The site on this NADH-quinone reductase from Alteromonadaceae poses a mixed chemical problem. Hydrophobic side chains lie among charged and polar groups, so an antibody must cover the greasy patches without stranding their neighbors away from water and hydrogen-bond partners.

Target sequence: MNKFYFRDIENDPVVINYLEVQSFEMNVYLVLICIGQRSGLVYDNEDKPMRFYSAGQIRELFAHCHVEKSVMKHDTPYDEMIGNPPKASHSVALPFTMALPY

Starting antibody Fv: VH: QVQLQQSGAELARPGASVKLSCKASGYTFTDYEISWVKQRTGQGLEWIGENNPYLDKTYHNEKFRGKATLTADKSSSTAYVQLSSLTSEDSAVYFCARYDDDEGRVYWGQGTLVTVSA VL: DVLMTQTPLSLPVSLGDQASISCRSSQSEQNPLLKSPVEWYLQKPGQSPKLLIYKDSNRASGVPDRFSGSGSGTDFTLKISRVEAEDLGVYYCFQSTSSTSTFGGGTKLEIK

Structure prediction before any mutation:
Amino acid sequence: MNKFYFRDIENDPVVINYLEVQSFEMNVYLVLICIGQRSGLVYDNEDKPMRFYSAGQIRELFAHCHVEKSVMKHDTPYDEMIGNPPKASHSVALPFTMALPY
Amino acid sequence: QVQLQQSGAELARPGASVKLSCKASGYTFTDYEISWVKQRTGQGLEWIGENNPYLDKTYHNEKFRGKATLTADKSSSTAYVQLSSLTSEDSAVYFCARYDDDEGRVYWGQGTLVTVSA
Amino acid sequence: DVLMTQTPLSLPVSLGDQASISCRSSQSEQNPLLKSPVEWYLQKPGQSPKLLIYKDSNRASGVPDRFSGSGSGTDFTLKISRVEAEDLGVYYCFQSTSSTSTFGGGTKLEIK
């Protein structure tokens, strides 16, 4: 998959075809985006997947982008409860609004 | 470690369909796209398309839209290409491949020969 | 559709010669945030292609330093500073854009 550095997105009006908020334990979120046929995680300046700590933070940091479709995915509680490795069949995608509350 | 094991050679008649498989092992199947590449005897490489098993999305070279259908089965870590309405132009070796742009590596299947004859 | 025009189609050389292969893309990536990396492959008869260069100029693991890639946008070049017998075969460039991916037509590197 591609890498998308947040510094390249940060202040430009970018069209994002698909944005996925990935929710993990300990209130950690990652963001996967698609632009055309390219997809990948958003990365920080240290060349690591950029960590986000709330849905509100993500909405604010991407507020300048035009996002056509956005979802949130979590590891299912069942996998987390029994310690199994995450599997795609247990991920649940829910609609996620990019709209700011204000 | 990373291996792409392709299905065996196919002999088919014009107008038939065949479904080729590419079984992945040694990595998490949904972490990487699987690409498909066609090569006719004595000819160059043609990119058919790719399947992203995480997003359940397929991207095709427009030339192969309607000819090739790319799918994946996450439970078996297997990618497929189905070739429809076969003609002699479809006789070729078909490769699957997985690209790793972080490591600058490409893992190729061994190729599957498809022969279409009357 | 994107076309990769690869030249020459055949490149006869003597061992020890420098070789140069060109690819030209009919389109460049229009989104300034995306790159359209070019890869170079060598294929020998009966084998799968072998990656030589990725991200325009990075040598893949185990590839000798006599191979170099350069270029950007629509014009790309692979150079071999001193051709050895193991370098003979067919070379392909490959470019991905946000809309499609395409191989060049190939260049056969062969002995004069």
């Amino acid at each position: 998959m591609n890498k998308f550095y947040f510094r390249d997105i940060e202040n430009d009006p970018v069209v994002i075809n698909y944005l996925e908020v990935q929710s993990f334990e300990m209130n950690v979120y990652l963001v996967l985006i698609c632009i055309g046929q390219r997809s990948g995680l958003v990365y920080d300046n240290e060349d690591k997947p950029m960590r986000f700590y709330s849905a509100g933070q993500i909405r604010e940091l991407f507020a300048h982008c035009h996002v056509e479709k956005s979802v949130m995915k979590h590891d299912t509680p069942y996998d987390e409860m029994i310690g199994n490795p995450p599997k795609a069949s247990h991920s649940v995608a829910l609609p996620f609004t990019m709209a700011l509350p204000y | 470690q990373v291996q792409l094991q392709q299905s065996g050679a196919e002999l088919a008649r014009p107008g038939a369909s065949v479904k080729l498989s590419c079984k992945a092992s040694g990595y998490t199947f949904t972490d990487y796209e699987i690409s498909w590449v066609k090569q006719r005897t004595g000819q160059g490489l043609e990119w058919i398309g790719e399947n992203n098993p995480y997003l359940d999305k397929t991207y095709h070279n427009e030339k192969f839209r309607g000819k090739a259908t790319l799918t994946a089965d996450k439970s078996s870590s297997t990618a497929y290409v189905q070739l429809s309405s076969l003609t002699s132009e479809d006789s070729a070796v078909y490769f699957c491949a997985r690209y790793d742009d972080d490591e600058g590596r490409v893992y190729w299947g061994q190729g599957t020969l498809v022969t279409v004859s009357a | 559709d994107v076309l990769m025009t690869q030249t020459p189609l055949s490149l006869p050389v003597s061992l020890g010669d420098q070789a140069s292969i060109s690819c030209r893309s009919s389109q460049s990536e229009q989104n300034p945030l995306l790159k359209s990396p070019v890869e170079w492959y060598l294929q020998k008869p009966g084998q799968s292609p072998k990656l030589l260069i990725y991200k325009d100029s990075n040598r893949a693991s185990g590839v000798p330093d006599r191979f170099s890639g350069s270029g950007s946008g629509t014009d790309f070049t692979l150079k071999i500073s001193r051709v050895e017998a193991e370098d003979l075969g067919v070379y392909y460039c490959f470019q991905s854009t946000s809309s499609t991916s395409t191989f060049g037509g190939g260049t056969k590197l062969e002995i004069k």

Numbering runs sequentially along each chain and follows no antibody scheme. Every structure and binding change here is a computational prediction, unconfirmed by measurement. Each variant is built on the best design so far, the incumbent.

## Variant 1

Heavy-chain N52→S and Y54→Q alter CDR-H2. The asparagine hydrogen-bonds to target S39, while the tyrosine rests against target M1, E20 and L32 and hydrogen-bonds to E20 and Q22. This variant is predicted to engage the target far less tightly than the incumbent. No reliable pose emerges, perhaps because both changes disturb the same loop's contacts.

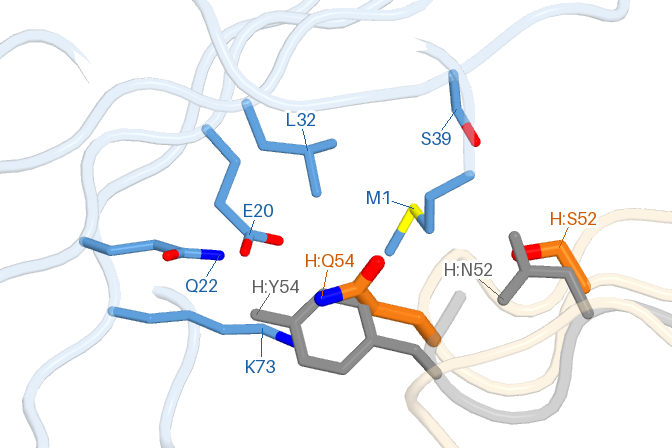
Heavy-chain N52→S and Y54→Q near target E20, Q22 and S39, with old side chains gray, new ones orange and target residues blue. Throughout, dashed lines are the polar contacts of just the one model drawn; the discussion ignores those that don't recur across predictions.

## Variant 2

Heavy-chain L55→I changes a residue grazing target Y18, L32, C34 and S39, and light-chain S99→P one whose backbone bonds to target Q37. The modeled complex suggests that the pair loosens binding. Isoleucine settles against Y18 and C34, but proline only brushes Q37, and light-chain S98 loses its backbone bond there. Proline may distort CDR-L3, although new hydrogen bonds form nearby.

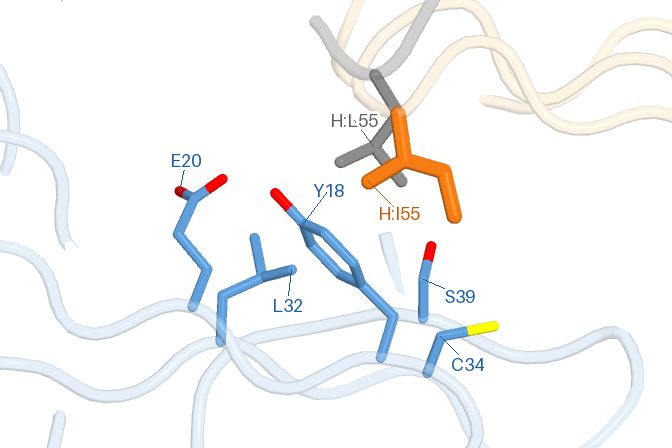
Heavy-chain L55→I near target Y18, L32 and C34.

## Variant 3

Heavy-chain N52→R replaces the partner of target S39, and heavy-chain D101→M a residue skimming target M1 and N2. Relative to the incumbent, predicted affinity falls sharply. The antibody cannot be placed confidently; arginine may be too bulky here.

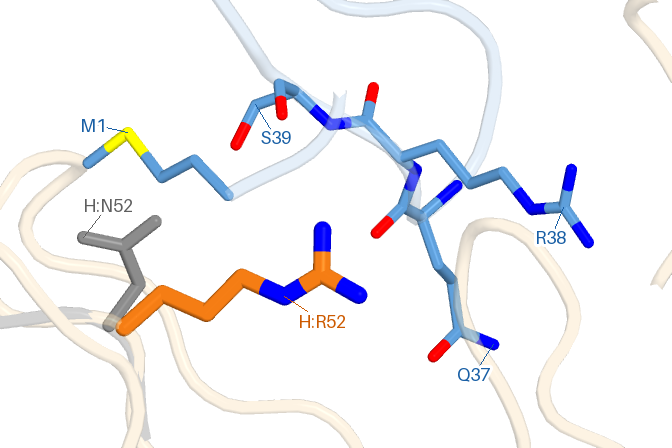
Heavy-chain N52→R, overlaid on the incumbent's pose, near target R38 and S39.

## Variant 4

Light-chain L33→N and L34→Y replace CDR-L1 leucines, the first contacting target D8 and V14, the second target F4, I35 and R38. Predicted recognition is much poorer. With no trustworthy pose, one can only infer that polarity or bulk suits this partly hydrophobic patch badly.

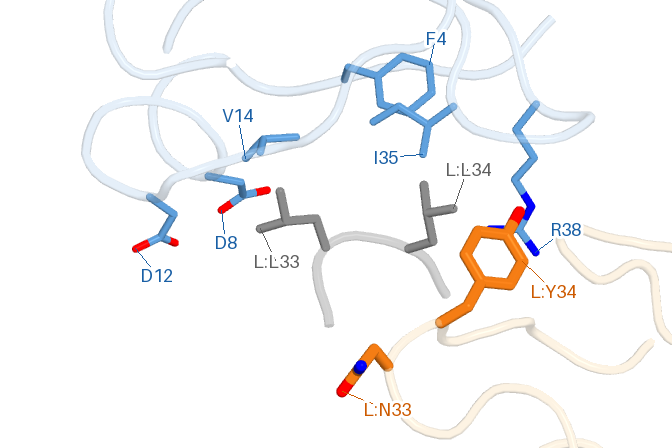
Light-chain L33→N and L34→Y, overlaid on the incumbent's pose, near target F4, V14 and I35.

## Variant 5

Heavy-chain E33→Q neutralizes a residue grazing target M1 and S39, while heavy-chain Y54→P removes the ring lying against target M1, E20 and L32. In simulations, this variant is predicted to bind far less favorably than the incumbent. Its pose is uncertain. Proline probably cannot replace the ring's packing and may bend the loop.

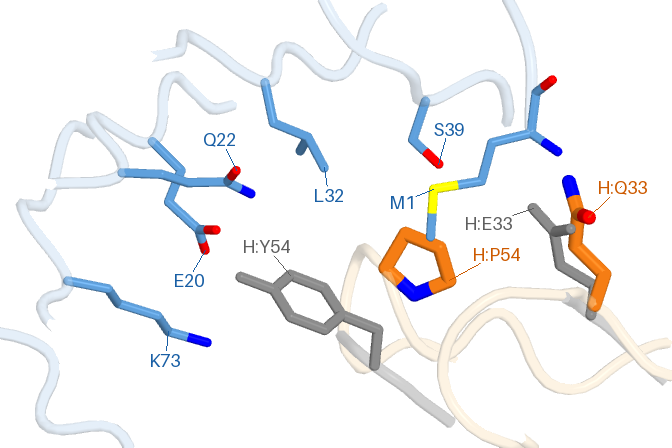
Heavy-chain E33→Q and Y54→P, overlaid on the incumbent's pose, near target M1, E20 and S39.

## Variant 6

Heavy-chain Y32→H alters a CDR-H1 residue with no lasting target contact, and light-chain L33→V shortens the side chain on target D8 and V14. This binder is predicted to engage more tightly and becomes the incumbent, carrying both changes forward. Histidine brushes target M1, while valine keeps the leucine's partners and nonpolar character. These small differences do not explain the gain.

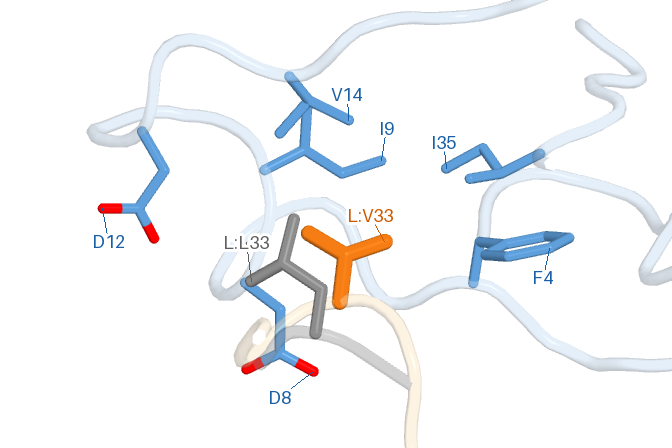
Light-chain L33→V near target D8 and V14.

## Variant 7

Light-chain L34→M replaces the leucine now against target F4 and I35, and light-chain T97→D a residue skimming target R38. Modeling suggests looser binding than the incumbent's. Methionine keeps I35 but loses F4, and aspartate only grazes target Q37. Heavy-chain hydrogen bonds also rearrange, but reduced hydrophobic packing is a plausible cost.

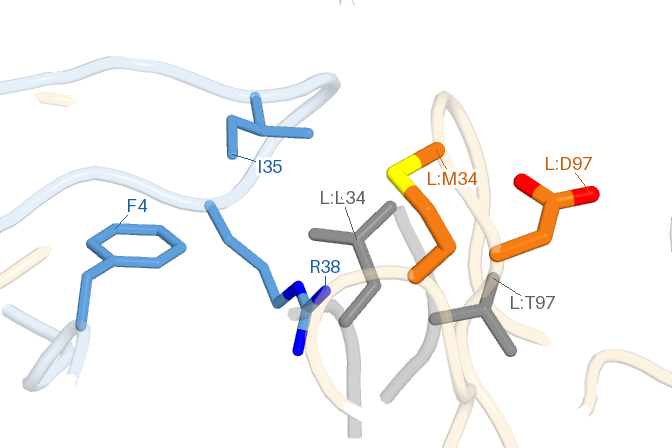
Light-chain L34→M and T97→D near target F4, I35 and R38.

## Variant 8

Heavy-chain Y54→F removes the hydroxyl from the residue bonding to target E20 and Q22. Light-chain S98→G alters a residue paired backbone to backbone with target Q37. Together they greatly lower computed affinity, leaving no dependable pose. The missing hydroxyl, a floppier CDR-L3 or both could be responsible.

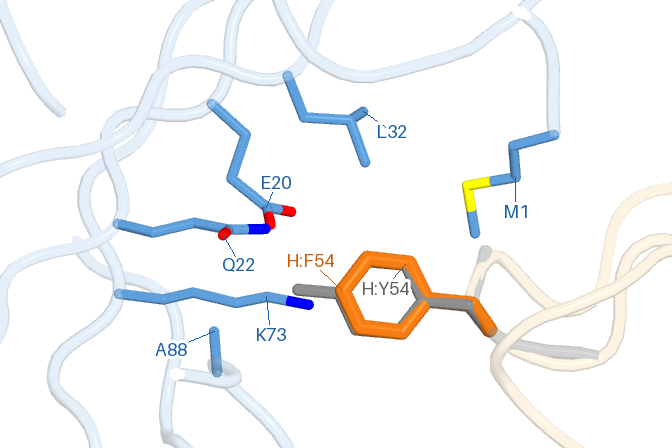
Heavy-chain Y54→F, overlaid on the incumbent's pose, near target E20 and Q22.

## Variant 9

Heavy-chain Y54→S and Y59→L remove rings, the first from target M1, E20 and L32, the second from target Q37. Modeled recognition is far poorer. The antibody shifts: leucine meets target Q37 and R38, while serine holds no stable contact, probably because it lacks tyrosine's reach.

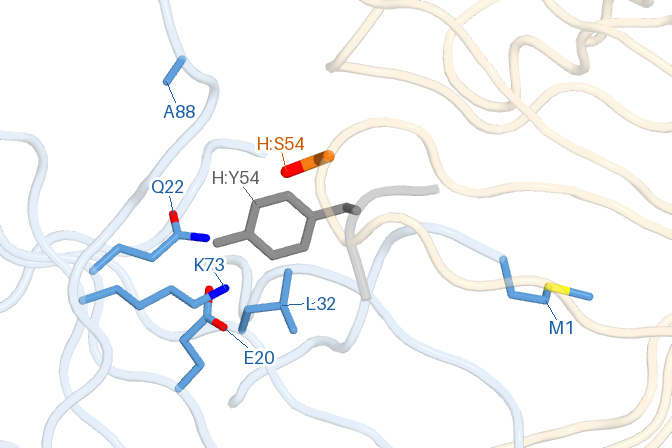
Heavy-chain Y54→S near target M1, E20 and L32.

## Variant 10

Heavy-chain Y54→P replaces the partner of target E20 and Q22, and light-chain V33→P that of target D8 and V14. The simulated variant is expected to bind far less favorably than the incumbent. No convincing pose results, possibly because proline constrains both contact loops while the aromatic ring is lost.

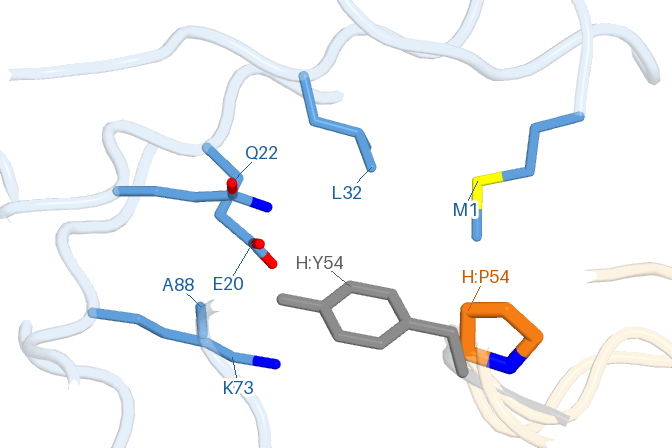
Heavy-chain Y54→P, overlaid on the incumbent's pose, near target E20, Q22 and L32.

## Variant 11

Heavy-chain E33→D shortens a residue that now lies against target M1 and bonds to its backbone. Light-chain V33→L restores leucine at target D8 and V14. This binder is expected to engage about as tightly as the incumbent, which stays.

Aspartate only grazes M1. Leucine adds target F4, I9 and I35 and a backbone bond to target R38, while light-chain L34 loses I35. Gains and losses may cancel.

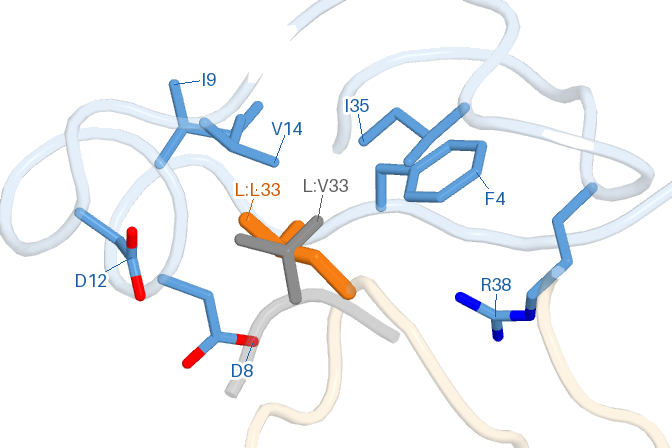
Light-chain V33→L near target F4, D8, I9, V14 and I35.

## Variant 12

Heavy-chain H32→F changes a residue brushing target M1, and heavy-chain Y54→N the ring on target M1, E20 and L32. The model suggests that binding loosens greatly. The pose is unreliable; asparagine can hydrogen-bond but probably lacks the needed length and surface.

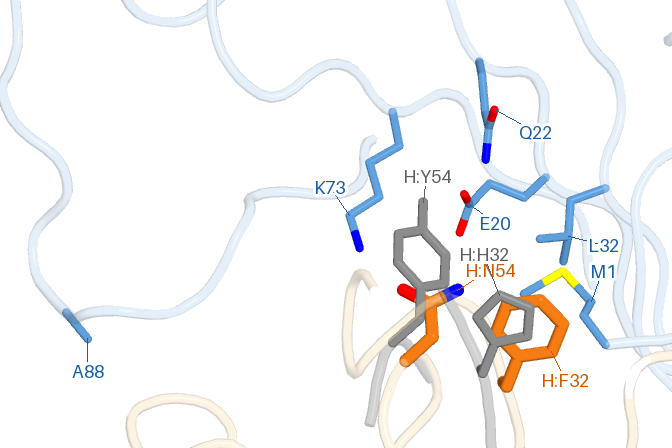
Heavy-chain H32→F and Y54→N near target M1, E20 and L32.

## Variant 13

Heavy-chain E33→M and Y54→L replace the hydrogen-bond partners of target M1 and of target E20 and Q22, respectively. Against the incumbent, predicted affinity drops steeply. No clear pose remains, suggesting that hydrophobic bulk alone does not satisfy these polar groups.

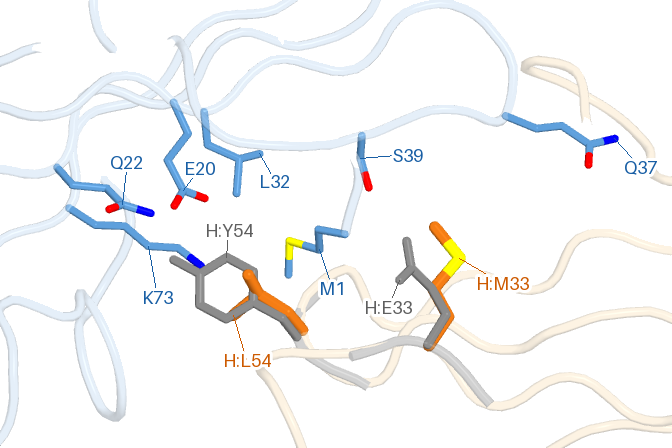
Heavy-chain E33→M and Y54→L, overlaid on the incumbent's pose, near target M1, E20 and Q22.

## Variant 14

Heavy-chain D31→S alters a residue skimming target M1, and heavy-chain N52→L the one bonding to target S39. Computed recognition is much poorer, and placement is uncertain. Small, large and nonpolar replacements for this asparagine all accompany large losses, so its compact amide may matter, though it is never changed alone.

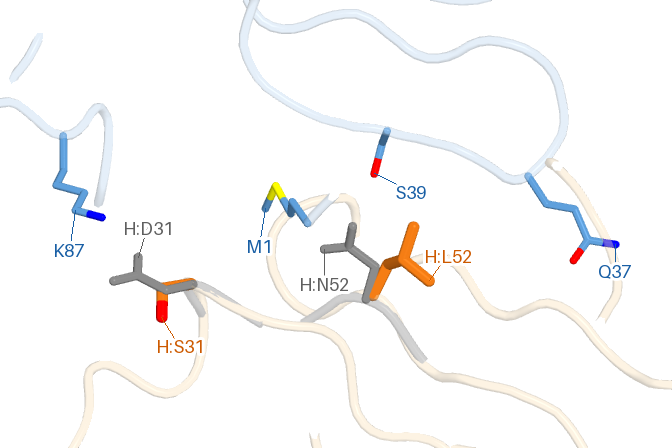
Heavy-chain D31→S and N52→L, overlaid on the incumbent's pose, near target M1 and S39.

## Variant 15

Heavy-chain L55→I changes a leucine resting on target Y18, and light-chain L34→M the one on target F4 and I35. In simulations, the variant is predicted to bind less favorably than the incumbent. Isoleucine adds target C34, but methionine trades both hydrophobic partners for target R38. As in variant 7, leaving F4 may be costly, although the isoleucine could share the blame.

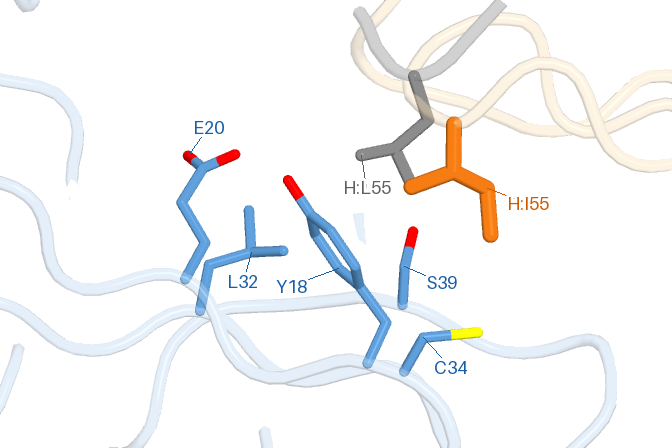
Heavy-chain L55→I near target Y18 and C34.

## Variant 16

Heavy-chain Y59→S trims a ring lying on target Q37, and light-chain S36→A changes a residue with no persistent target contact. This binder is predicted to engage more tightly and becomes the incumbent.

Serine still contacts Q37, and alanine brushes target R38. Heavy-chain K57 gains bonds to the target backbone at G36 and Q37, and heavy-chain L55 reaches target L32. Meanwhile, heavy-chain N52 and Y54 lose their respective bonds to target S39 and Q22, and light-chain L34 leaves target I35. The smaller serine may let CDR-H2 resettle, but neither change can be credited alone.

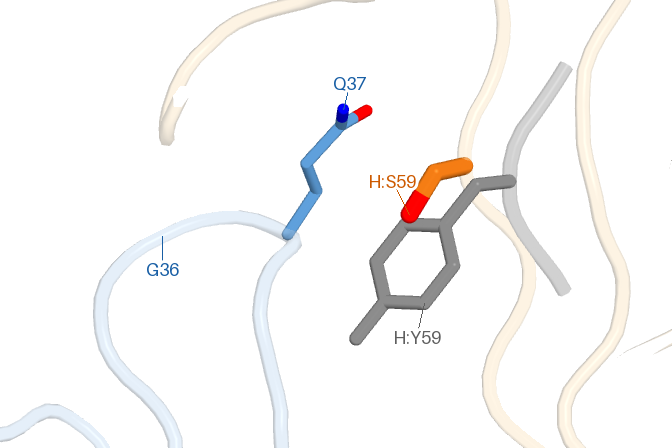
Heavy-chain Y59→S near target G36 and Q37.

## What this target wants

The best design carries heavy-chain Y32→H and Y59→S with light-chain L33→V and S36→A. It is predicted to bind far better than the start, with moderate confidence in the interface.

Final sequence: VH: QVQLQQSGAELARPGASVKLSCKASGYTFTDHEISWVKQRTGQGLEWIGENNPYLDKTSHNEKFRGKATLTADKSSSTAYVQLSSLTSEDSAVYFCARYDDDEGRVYWGQGTLVTVSA VL: DVLMTQTPLSLPVSLGDQASISCRSSQSEQNPVLKAPVEWYLQKPGQSPKLLIYKDSNRASGVPDRFSGSGSGTDFTLKISRVEAEDLGVYYCFQSTSSTSTFGGGTKLEIK

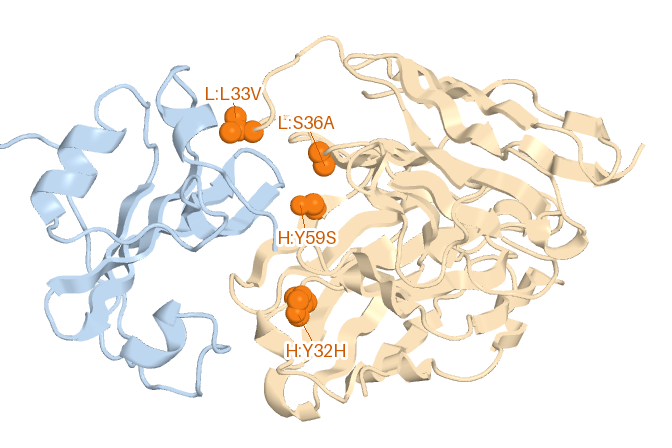
The final complex, with the target pale blue, the binder pale orange and changed side chains as orange spheres.

The predictions favor tyrosine at heavy-chain 54, offering a ring for target M1 and L32 and a hydroxyl for target E20. Every variant replacing it fares far worse, although each carries a second change. They also favor keeping heavy-chain N52, even though its hydrogen bond appears dispensable. Heavy-chain L55 supplies nonpolar packing, heavy-chain K57 bonds to the target backbone, and a small serine suffices at heavy-chain 59. Acidic heavy-chain E33 holds target M1, and heavy-chain D102, never varied, forms a salt bridge with target K3.

On the light chain, the models favor valine or leucine at 33 against the patch around target V14, leucine at 34, and a CDR-L3 backbone able to hydrogen-bond with target Q37. With the caution that all changes come in pairs, they disfavor proline or glycine at the contact positions tried, polar replacements for the CDR-L1 hydrophobes, and even the conservative light-chain L34→M and heavy-chain L55→I.